User: The target is a cupredoxin domain-containing protein from a Polyangiaceae bacterium: MRSTALGYLLLLAGCSDASTTQPPLPAGAVELKITVDEQGYHPAEARAPAGKPVRLVFTRTTDEGCGQQLVVPNQQIRRDLPLKEPVAVDIAMPSSGKVTFTCGMDMYQGAVVVQ

The starting antibody Fv is: VH: QVQLQQSGAELVKPGASVKLSCKASGYTFTSPFMYWVKQRPGQGLEWIGEIDTDDGIANFNEKFKSKATLTVDKSSSTAYMQLSSLTSEDSAVYYCTRADGGIYWGQGTLVTVSA VL: DIQMTQSPASLSVSVGETVTITCRASENINNELAWYQQKQGKSPQLLVYAAKNLGDGVPSRFSGSGSGTQYSLKINSLQSEDFGSYYCQHFYFTPMTFGGGTKLEIK

Structure prediction before any mutation:
């Protein structure tokens, strides 16, 4: 605690680090966790309220298969999924229907369905 | 099992246009994209472009952006490619291809541009 | 655009030999690479997806390897039905370009 005042200034000077790696979670957003292995997405289907922002958090658990890239075609999202590192992907839910997501070579498919 | 059935061979004059079709069936998975590929006799494969079959938005290889137009008719599960201002350089076999739990190719359509 | 440089352009080999075909990408494609076989007069058919995963029904004498910008297709103990042309293709972002191809001929 000897550098508490300096430590706070130094920690606050580094406070930009807390938010530089991902955007703030939108107000009212639903967070959904999905793991990816050689069998595909788990869960492959999730549900979320119409019109809400949704944060999908993908964790790739194997270097086997097609899981190295995530695609949300109708929202023009392509993201690399590093092994064992969670990746947040924010999507917008439509008023009805679903949002489809796939791997880069479309060997795995999943969806978020409107409740 | 996805099946892609392409339209028959075309013999056309320089300067004309041609519209090729690709009908998809065998709905085991959903995939939004249909891809198109050109192969000249004795030559390699060229990626022409893709169309999102849900919203009809297309992306092209810059080489083909002014040559090809991609459309889709969702009610018939048919994708189309129109080639315009045909020259001898457009004489080729044209494939449609789709990734949907595998990578599937149509049988190809031969286009011959002859004076 | 990402350019795919495939080598060799052709090979003349005997049944039973082991063959290696390579593709180099002009930038990292994060294993978003497929290998295809095309027999004369036929459509291409998938051999390998995501750099190292065999397609359904593909014989185990085929294998894919590599990462980053360097990728290989290996055919162990080549069979008579393996002669034809081979192509790589990347799926990293558009345009999803192909390698120039490798024609595999019987010696």
């Amino acid at each position: 605690m000897r550098s508490t005042a300096l430590g706070y200034l130094l920690l606050l000077a580094g406070c930009s680090d807390a938010s530089t790696t991902q955007p703030p979670l939108p107000a009212g957003a639903v967070e959904l966790k999905i793991t990816v292995d050689e069998q595909g997405y788990h869960p492959a289907e999730a549900r979320a309220p119409a019109g809400k922002p949704v944060r999908l958090v993908f964790t790739r658990t194997t270097d086997e298969g097609c899981g190295q890239q995530l695609v949300v075609p109708n929202q023009q999202i392509r993201r690399d999924l590093p092994l064992k590192e969670p990746v947040a992907v924010d999507i917008a839910m439509p008023s009805s229907g679903k949002v489809t997501f796939t791997c880069g070579m479309d060997m795995y498919q999943g969806a978020v369905v409107v409740q | 099992q996805v099946q892609l059935q392409q339209s028959g061979a075309e013999l056309v004059k320089p300067g004309a246009s041609v519209k090729l079709s690709c009908k998809a069936s065998g709905y085991t998975f959903t995939s939004p994209f249909m891809y198109w590929v050109k192969q000249r006799p004795g030559q390699g494969l060229e990626w022409i472009g893709e169309i999102d079959t849900d919203d009809g938005i297309a992306n092209f290889n810059e080489k083909f952006k002014s040559k090809a137009t991609l459309t889709v008719d969702k009610s018939s599960s048919t994708a189309y490619m129109q080639l315009s201002s045909l020259t001898s350089e457009d004489s080729a076999v044209y494939y449609c291809t789709r990734a949907d739990g595998g990578i599937y190719w149509g049988q190809g359509t031969l286009v011959t541009v002859s004076a | 655009d990402i350019q795919m440089t495939q080598s060799p352009a052709s090979l003349s080999v005997s049944v039973g030999e082991t063959v290696t075909i390579t593709c180099r990408a002009s930038e990292n494609i994060n294993n978003e690479l497929a290998w295809y076989q095309q027999k004369q007069g036929k459509s291409p058919q998938l051999l390998v997806y995501a750099a190292k995963n065999l397609g359904d029904g593909v014989p185990s004498r085929f294998s894919g390897s590599g990462s980053g910008t360097q990728y290989s297709l290996k055919i162990n103990s080549l069979q008579s039905e393996d002669f034809g042309s081979y192509y790589c293709q990347h799926f990293y972002f558009t345009p999803m370009t192909f390698g120039g191809g490798t024609k595999l001929e019987i010696k």

How does it sit?

Model: All structures and outcomes here are computed predictions, not measurements. With each chain numbered sequentially, light-chain Y49 and F91 and heavy-chain I103 cover the target's M105 and M107 patch. Around it, light-chain N30 and E32 hydrogen-bond to target Q68, and heavy-chain S31 to target D106. This design is our initial template.

User: What does light-chain N53R do?

Model: N53, in CDR-L2, rests against target G65 and hydrogen-bonds to its backbone. The mutant ranks lower. Arginine keeps the packing but loses the bond, and links to target D63 and Q68 also go, suggesting it is too long here.

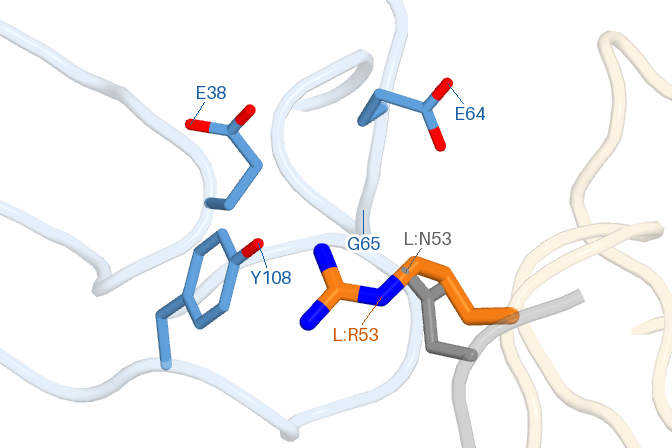
Light-chain N53R, with the old side chain gray, the new one orange, and target residues including E64 and G65 blue. The close-ups each come from a single predicted structure, whose polar contacts are dashed; some don't hold up in repeat predictions, and the text doesn't count them.

User: And light-chain K52R?

Model: K52 forms a salt bridge with target D63. Predicted binding is unchanged. Arginine keeps the bridge and adds a bond to that residue's backbone, so the shared charge may be enough.

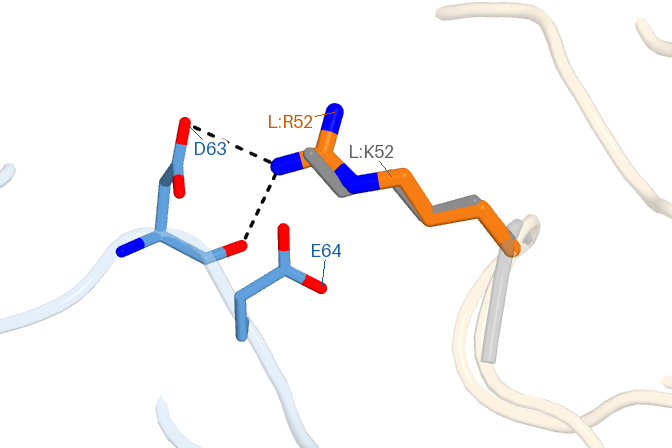
Light-chain K52R by target D63 and E64, with the old binder laid onto the new pose.

User: What about heavy-chain T30D?

Model: T30, in CDR-H1, grazes target K98 and Q109. The mutation is predicted to be neutral. Aspartate finds no lasting partner, and there was probably little to lose.

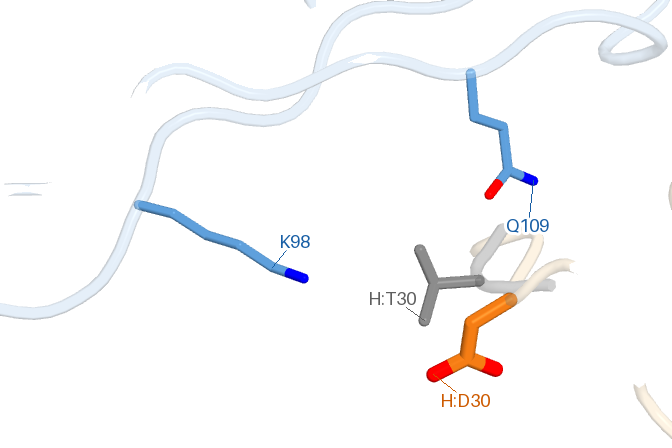
Heavy-chain T30D with target K98 and Q109.

User: Heavy-chain I103T + light-chain Y92R?

Model: I103, in CDR-H3, lies against target M107, while Y92, in CDR-L3, skims target Q69, R78 and D80. The pair ranks about level with the template. Threonine gives up most of the packing and arginine forms a salt bridge with target D80, so a loss and a gain may cancel.

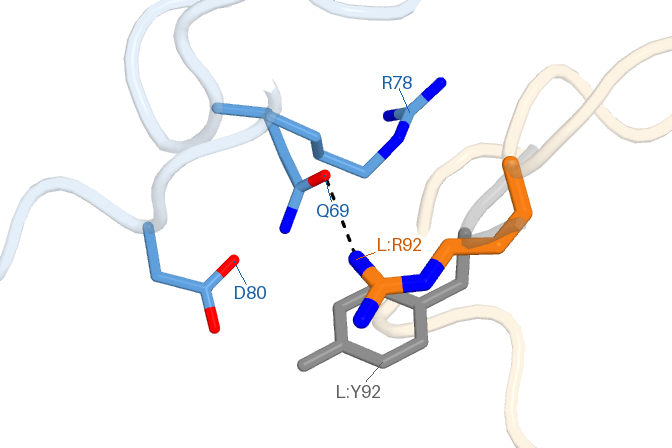
Light-chain Y92R with target Q69, R78 and D80.

User: How does heavy-chain P32W + light-chain A50Q fare?

Model: P32 brushes target D106, and A50 lightly meets target G65, C66, Q68 and M105. Predicted binding is greatly reduced, and no reliable pose emerges. The larger side chains may crowd the interface, but their effects cannot be separated.

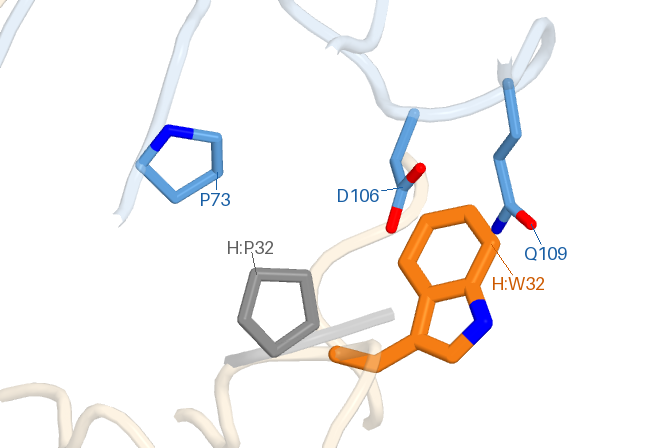
Heavy-chain P32W laid onto the earlier pose, with target P73, D106 and Q109.

User: And light-chain N53T?

Model: N53 bonds to the backbone of target G65. The swap is predicted to be neutral. Threonine preserves that bond and adds one to target E64. Compared with arginine, a compact polar residue seems to suit this loop.

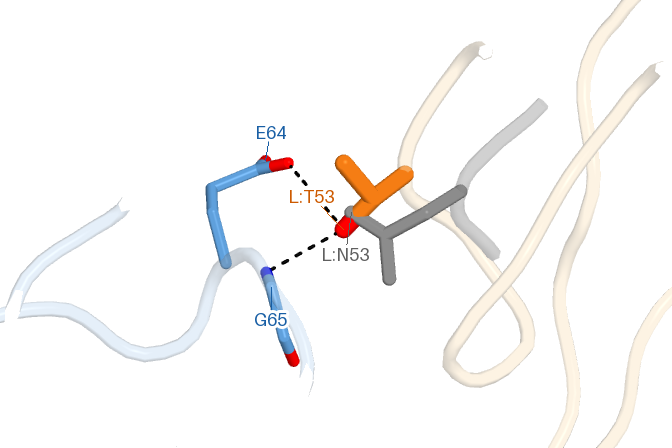
Light-chain N53T with target E64 and G65.

User: What about light-chain E32R + N53Q?

Model: E32, in CDR-L1, bonds to target Q68 and nestles against target Q69 and G104, while N53 holds target G65. The pair is computed to be strongly unfavorable, and the antibody cannot be placed with confidence. Reversing a snugly packed charge could be responsible, as could lengthening N53.

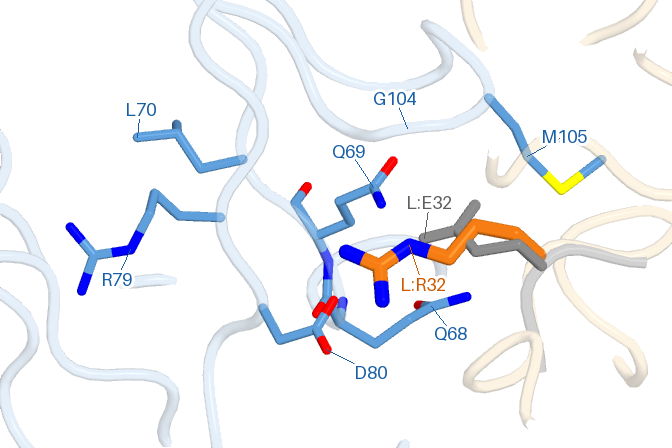
Light-chain E32R laid onto the earlier pose, with target residues including Q68, Q69 and G104.

User: Heavy-chain P32N?

Model: P32 has only a glancing contact with target D106. This mutant ranks far lower, with no trustworthy pose. Direct contacts don't explain that. Proline may shape CDR-H1, which would also fit the mutant containing P32W.

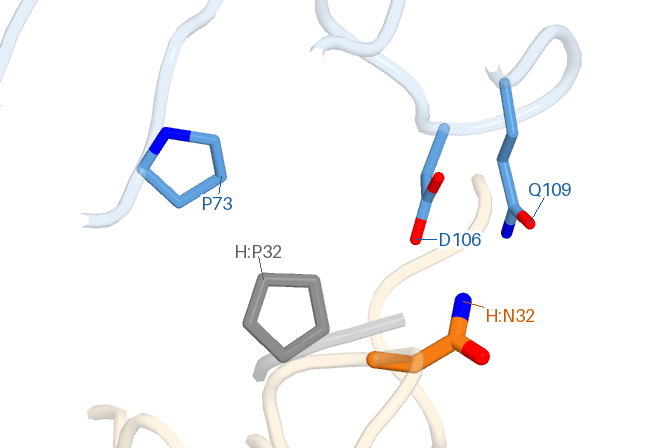
Heavy-chain P32N laid onto the earlier pose, with target P73, D106 and Q109.

User: What does heavy-chain D54Y do?

Model: D54, in CDR-H2, has no consistent target partner. Predicted binding stays about the same. Tyrosine leans on target K98 and hydrogen-bonds to it, perhaps too near the rim to matter.

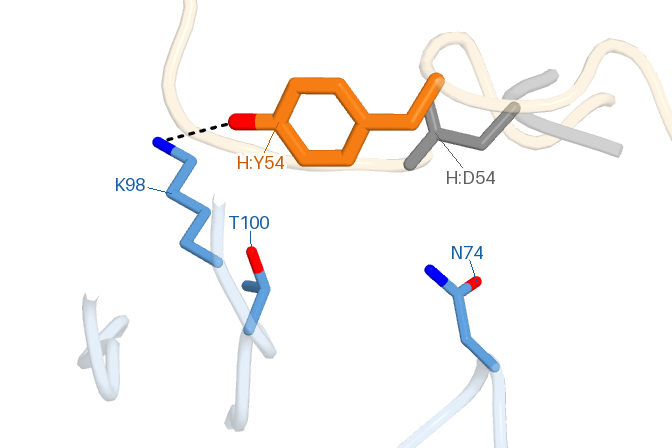
Heavy-chain D54Y with target N74, K98 and T100.

User: Heavy-chain F33V + light-chain N30S?

Model: F33 sits against target P73, and N30 bonds to target D80 and the backbone of target Q68. The combination is predicted to be deleterious. Those interactions vanish, along with the bond from light-chain E32 to target Q68. Both replacements seem too short, though either could account for the drop.

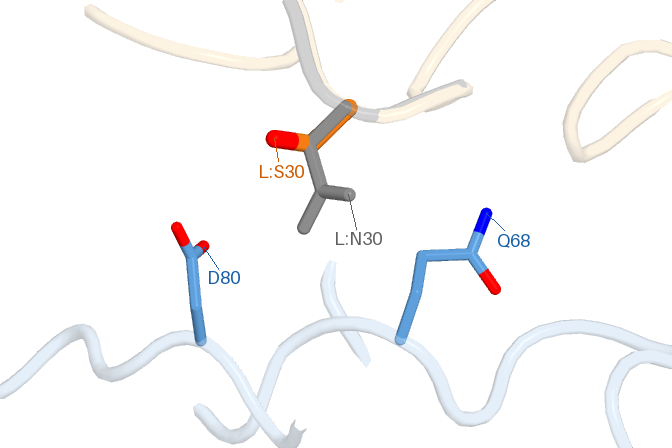
Light-chain N30S with target Q68 and D80.

User: And heavy-chain D52S?

Model: D52, in CDR-H2, just reaches target N74. The ranking hardly moves. Serine and heavy-chain D54 both bond to target N74, possibly offset by light-chain Y49 leaving target G65.

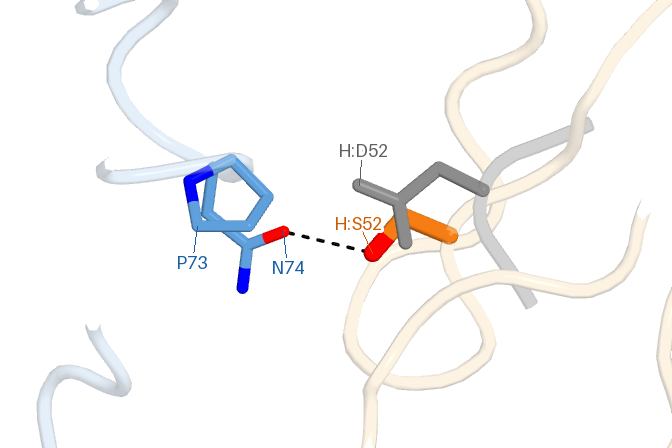
Heavy-chain D52S with target P73 and N74.

User: Heavy-chain T30S?

Model: T30 lies at the edge of target K98 and Q109. Predicted binding is unchanged. Serine only grazes target Q109, so threonine's methyl group appears dispensable in this template.

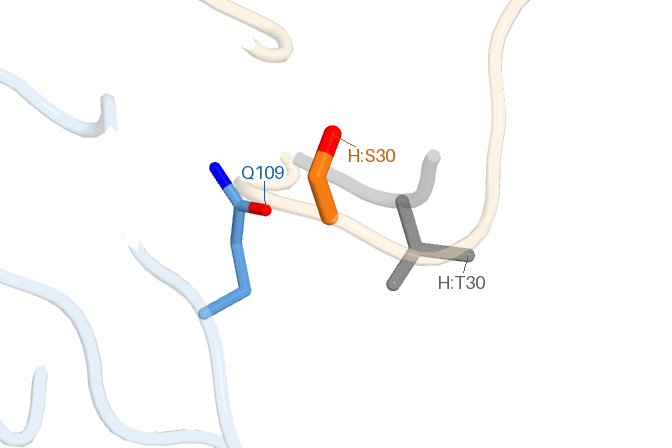
Heavy-chain T30S by target Q109, with the old binder laid onto the new pose.

User: What about heavy-chain G101K + light-chain F93N?

Model: G101, in CDR-H3, brushes target D106 and M107, while F93, in CDR-L3, makes no stable contact. The mutant ranks higher and becomes the template. Lysine merely skims target M107, and asparagine target R78, so the contacts don't explain the gain, and neither mutation can be credited alone.

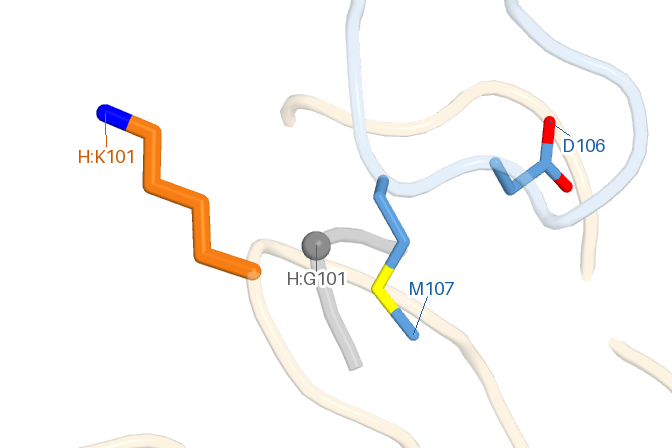
Heavy-chain G101K with target D106 and M107.

User: And light-chain F91K?

Model: F91, in CDR-L3, presses against target M105. Predicted binding is greatly improved, and this mutant is the new template. Lysine retains that packing, probably through its hydrocarbon stem, and its backbone bonds to target R78.

Farther away, heavy-chain T30 meets target Q109, heavy-chain D52 bonds to target N74, and heavy-chain D54 forms a salt bridge with target K98. Light-chain K52 loses its bridge to target D63. Exchanging a rigid ring for a flexible chain may let the whole antibody settle differently.

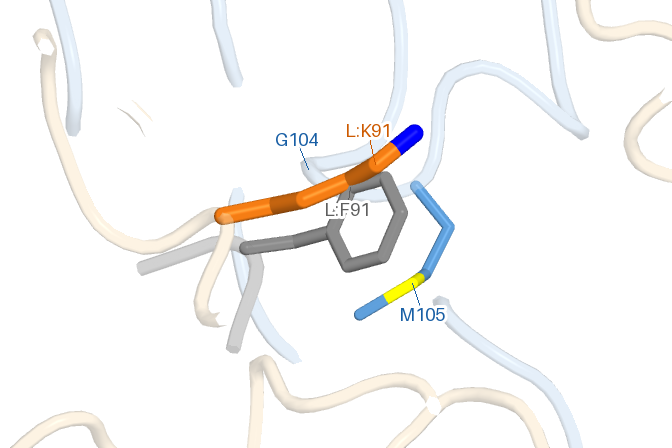
Light-chain F91K with target G104 and M105.

User: What does light-chain Y49D do?

Model: This framework tyrosine now spans target G65, C66, M105 and M107. The mutation is computed to be unfavorable. Aspartate keeps only target M107, and contacts gained elsewhere don't compensate. A small charged group is probably poor cover for this largely nonpolar patch.

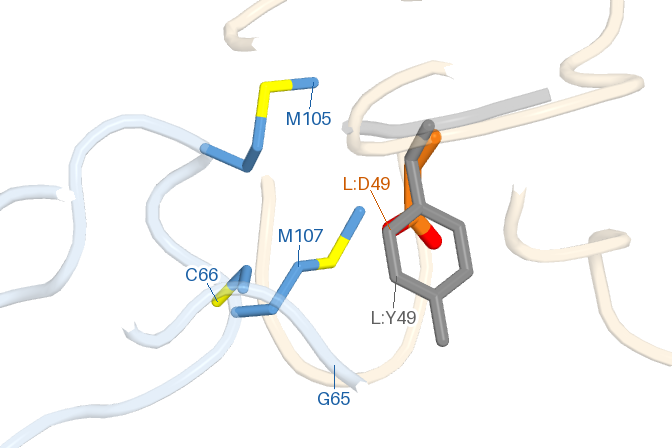
Light-chain Y49D with target G65, C66, M105 and M107.

User: Heavy-chain S31E?

Model: S31, in CDR-H1, bonds to target D106 and touches target Q109. Predicted binding is reduced. The bond disappears, as do several contacts that arrived with light-chain F91K, although the bridge to target D63 returns. Glutamate is longer and is likely repelled by target D106.

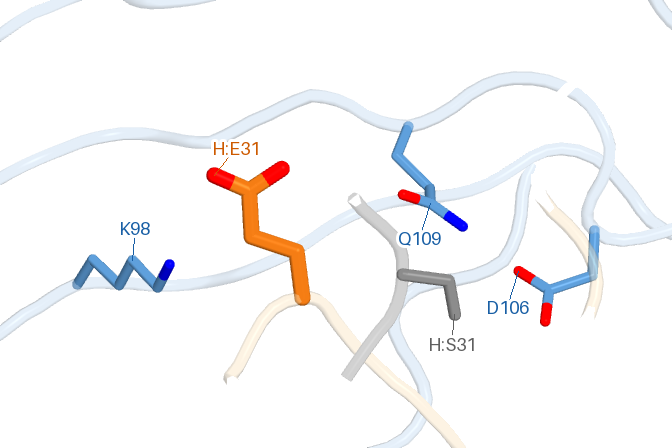
Heavy-chain S31E with target K98, D106 and Q109.

User: And light-chain L33Y + Y92A?

Model: L33, in CDR-L1, grazes target M105. Y92 now lies against target D80 and bonds to it, while its backbone bonds to target Q69 and R78. The mutant ranks far lower. The new tyrosine still only grazes target M105, alanine keeps just the bond to target R78, and light-chain Y49 and A50 leave target C66. Losing one ring or making room for the other could be the cause.

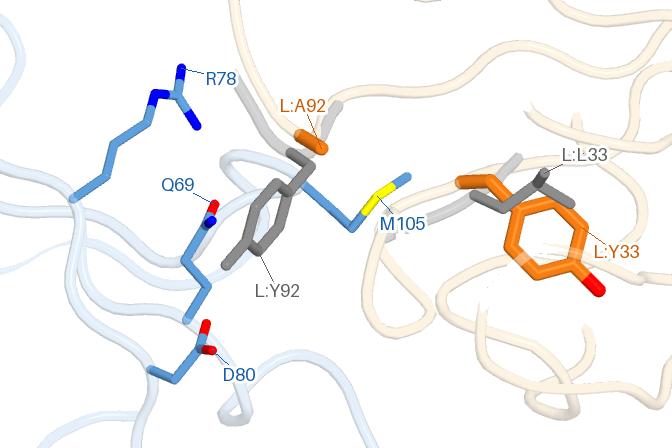
Light-chain L33Y + Y92A with target Q69, R78, D80 and M105.

User: Which design ranks highest overall?

Model: It carries heavy-chain G101K + light-chain F91K + light-chain F93N, and ranks far above the start, with a confidently predicted interface: VH: QVQLQQSGAELVKPGASVKLSCKASGYTFTSPFMYWVKQRPGQGLEWIGEIDTDDGIANFNEKFKSKATLTVDKSSSTAYMQLSSLTSEDSAVYYCTRADKGIYWGQGTLVTVSA VL: DIQMTQSPASLSVSVGETVTITCRASENINNELAWYQQKQGKSPQLLVYAAKNLGDGVPSRFSGSGSGTQYSLKINSLQSEDFGSYYCQHKYNTPMTFGGGTKLEIK

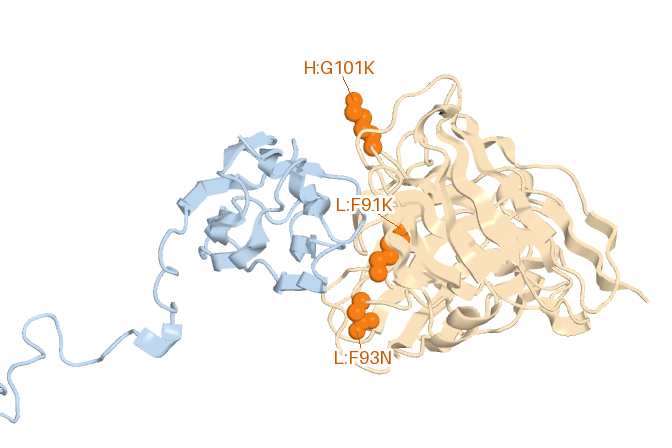
The whole complex, with the target pale blue, the binder pale orange, and side chains that differ from the start as orange spheres.

User: What does this target want from a binder?

Model: On the light chain, the predictions favor aromatic Y49 over the target's methionines and flexible lysine over phenylalanine at 91. They also favor a compact hydrogen-bonding residue at 53, facing target G65. Paired mutations suggest keeping light-chain N30, E32 and Y92 around target Q68, Q69 and D80, and carrying heavy-chain K101 with light-chain N93.

On the heavy chain, they favor small, polar S31 beside target D106, proline at 32, and possibly the ring of F33 on target P73. Heavy-chain D52 and D54 engage target N74 and K98 in the best design, although both tolerate a change in the starting one.

The predictions argue against acidic residues at heavy-chain 31 or light-chain 49, arginine at light-chain 53, and assuming that an extra hydrogen bond will raise a design's rank.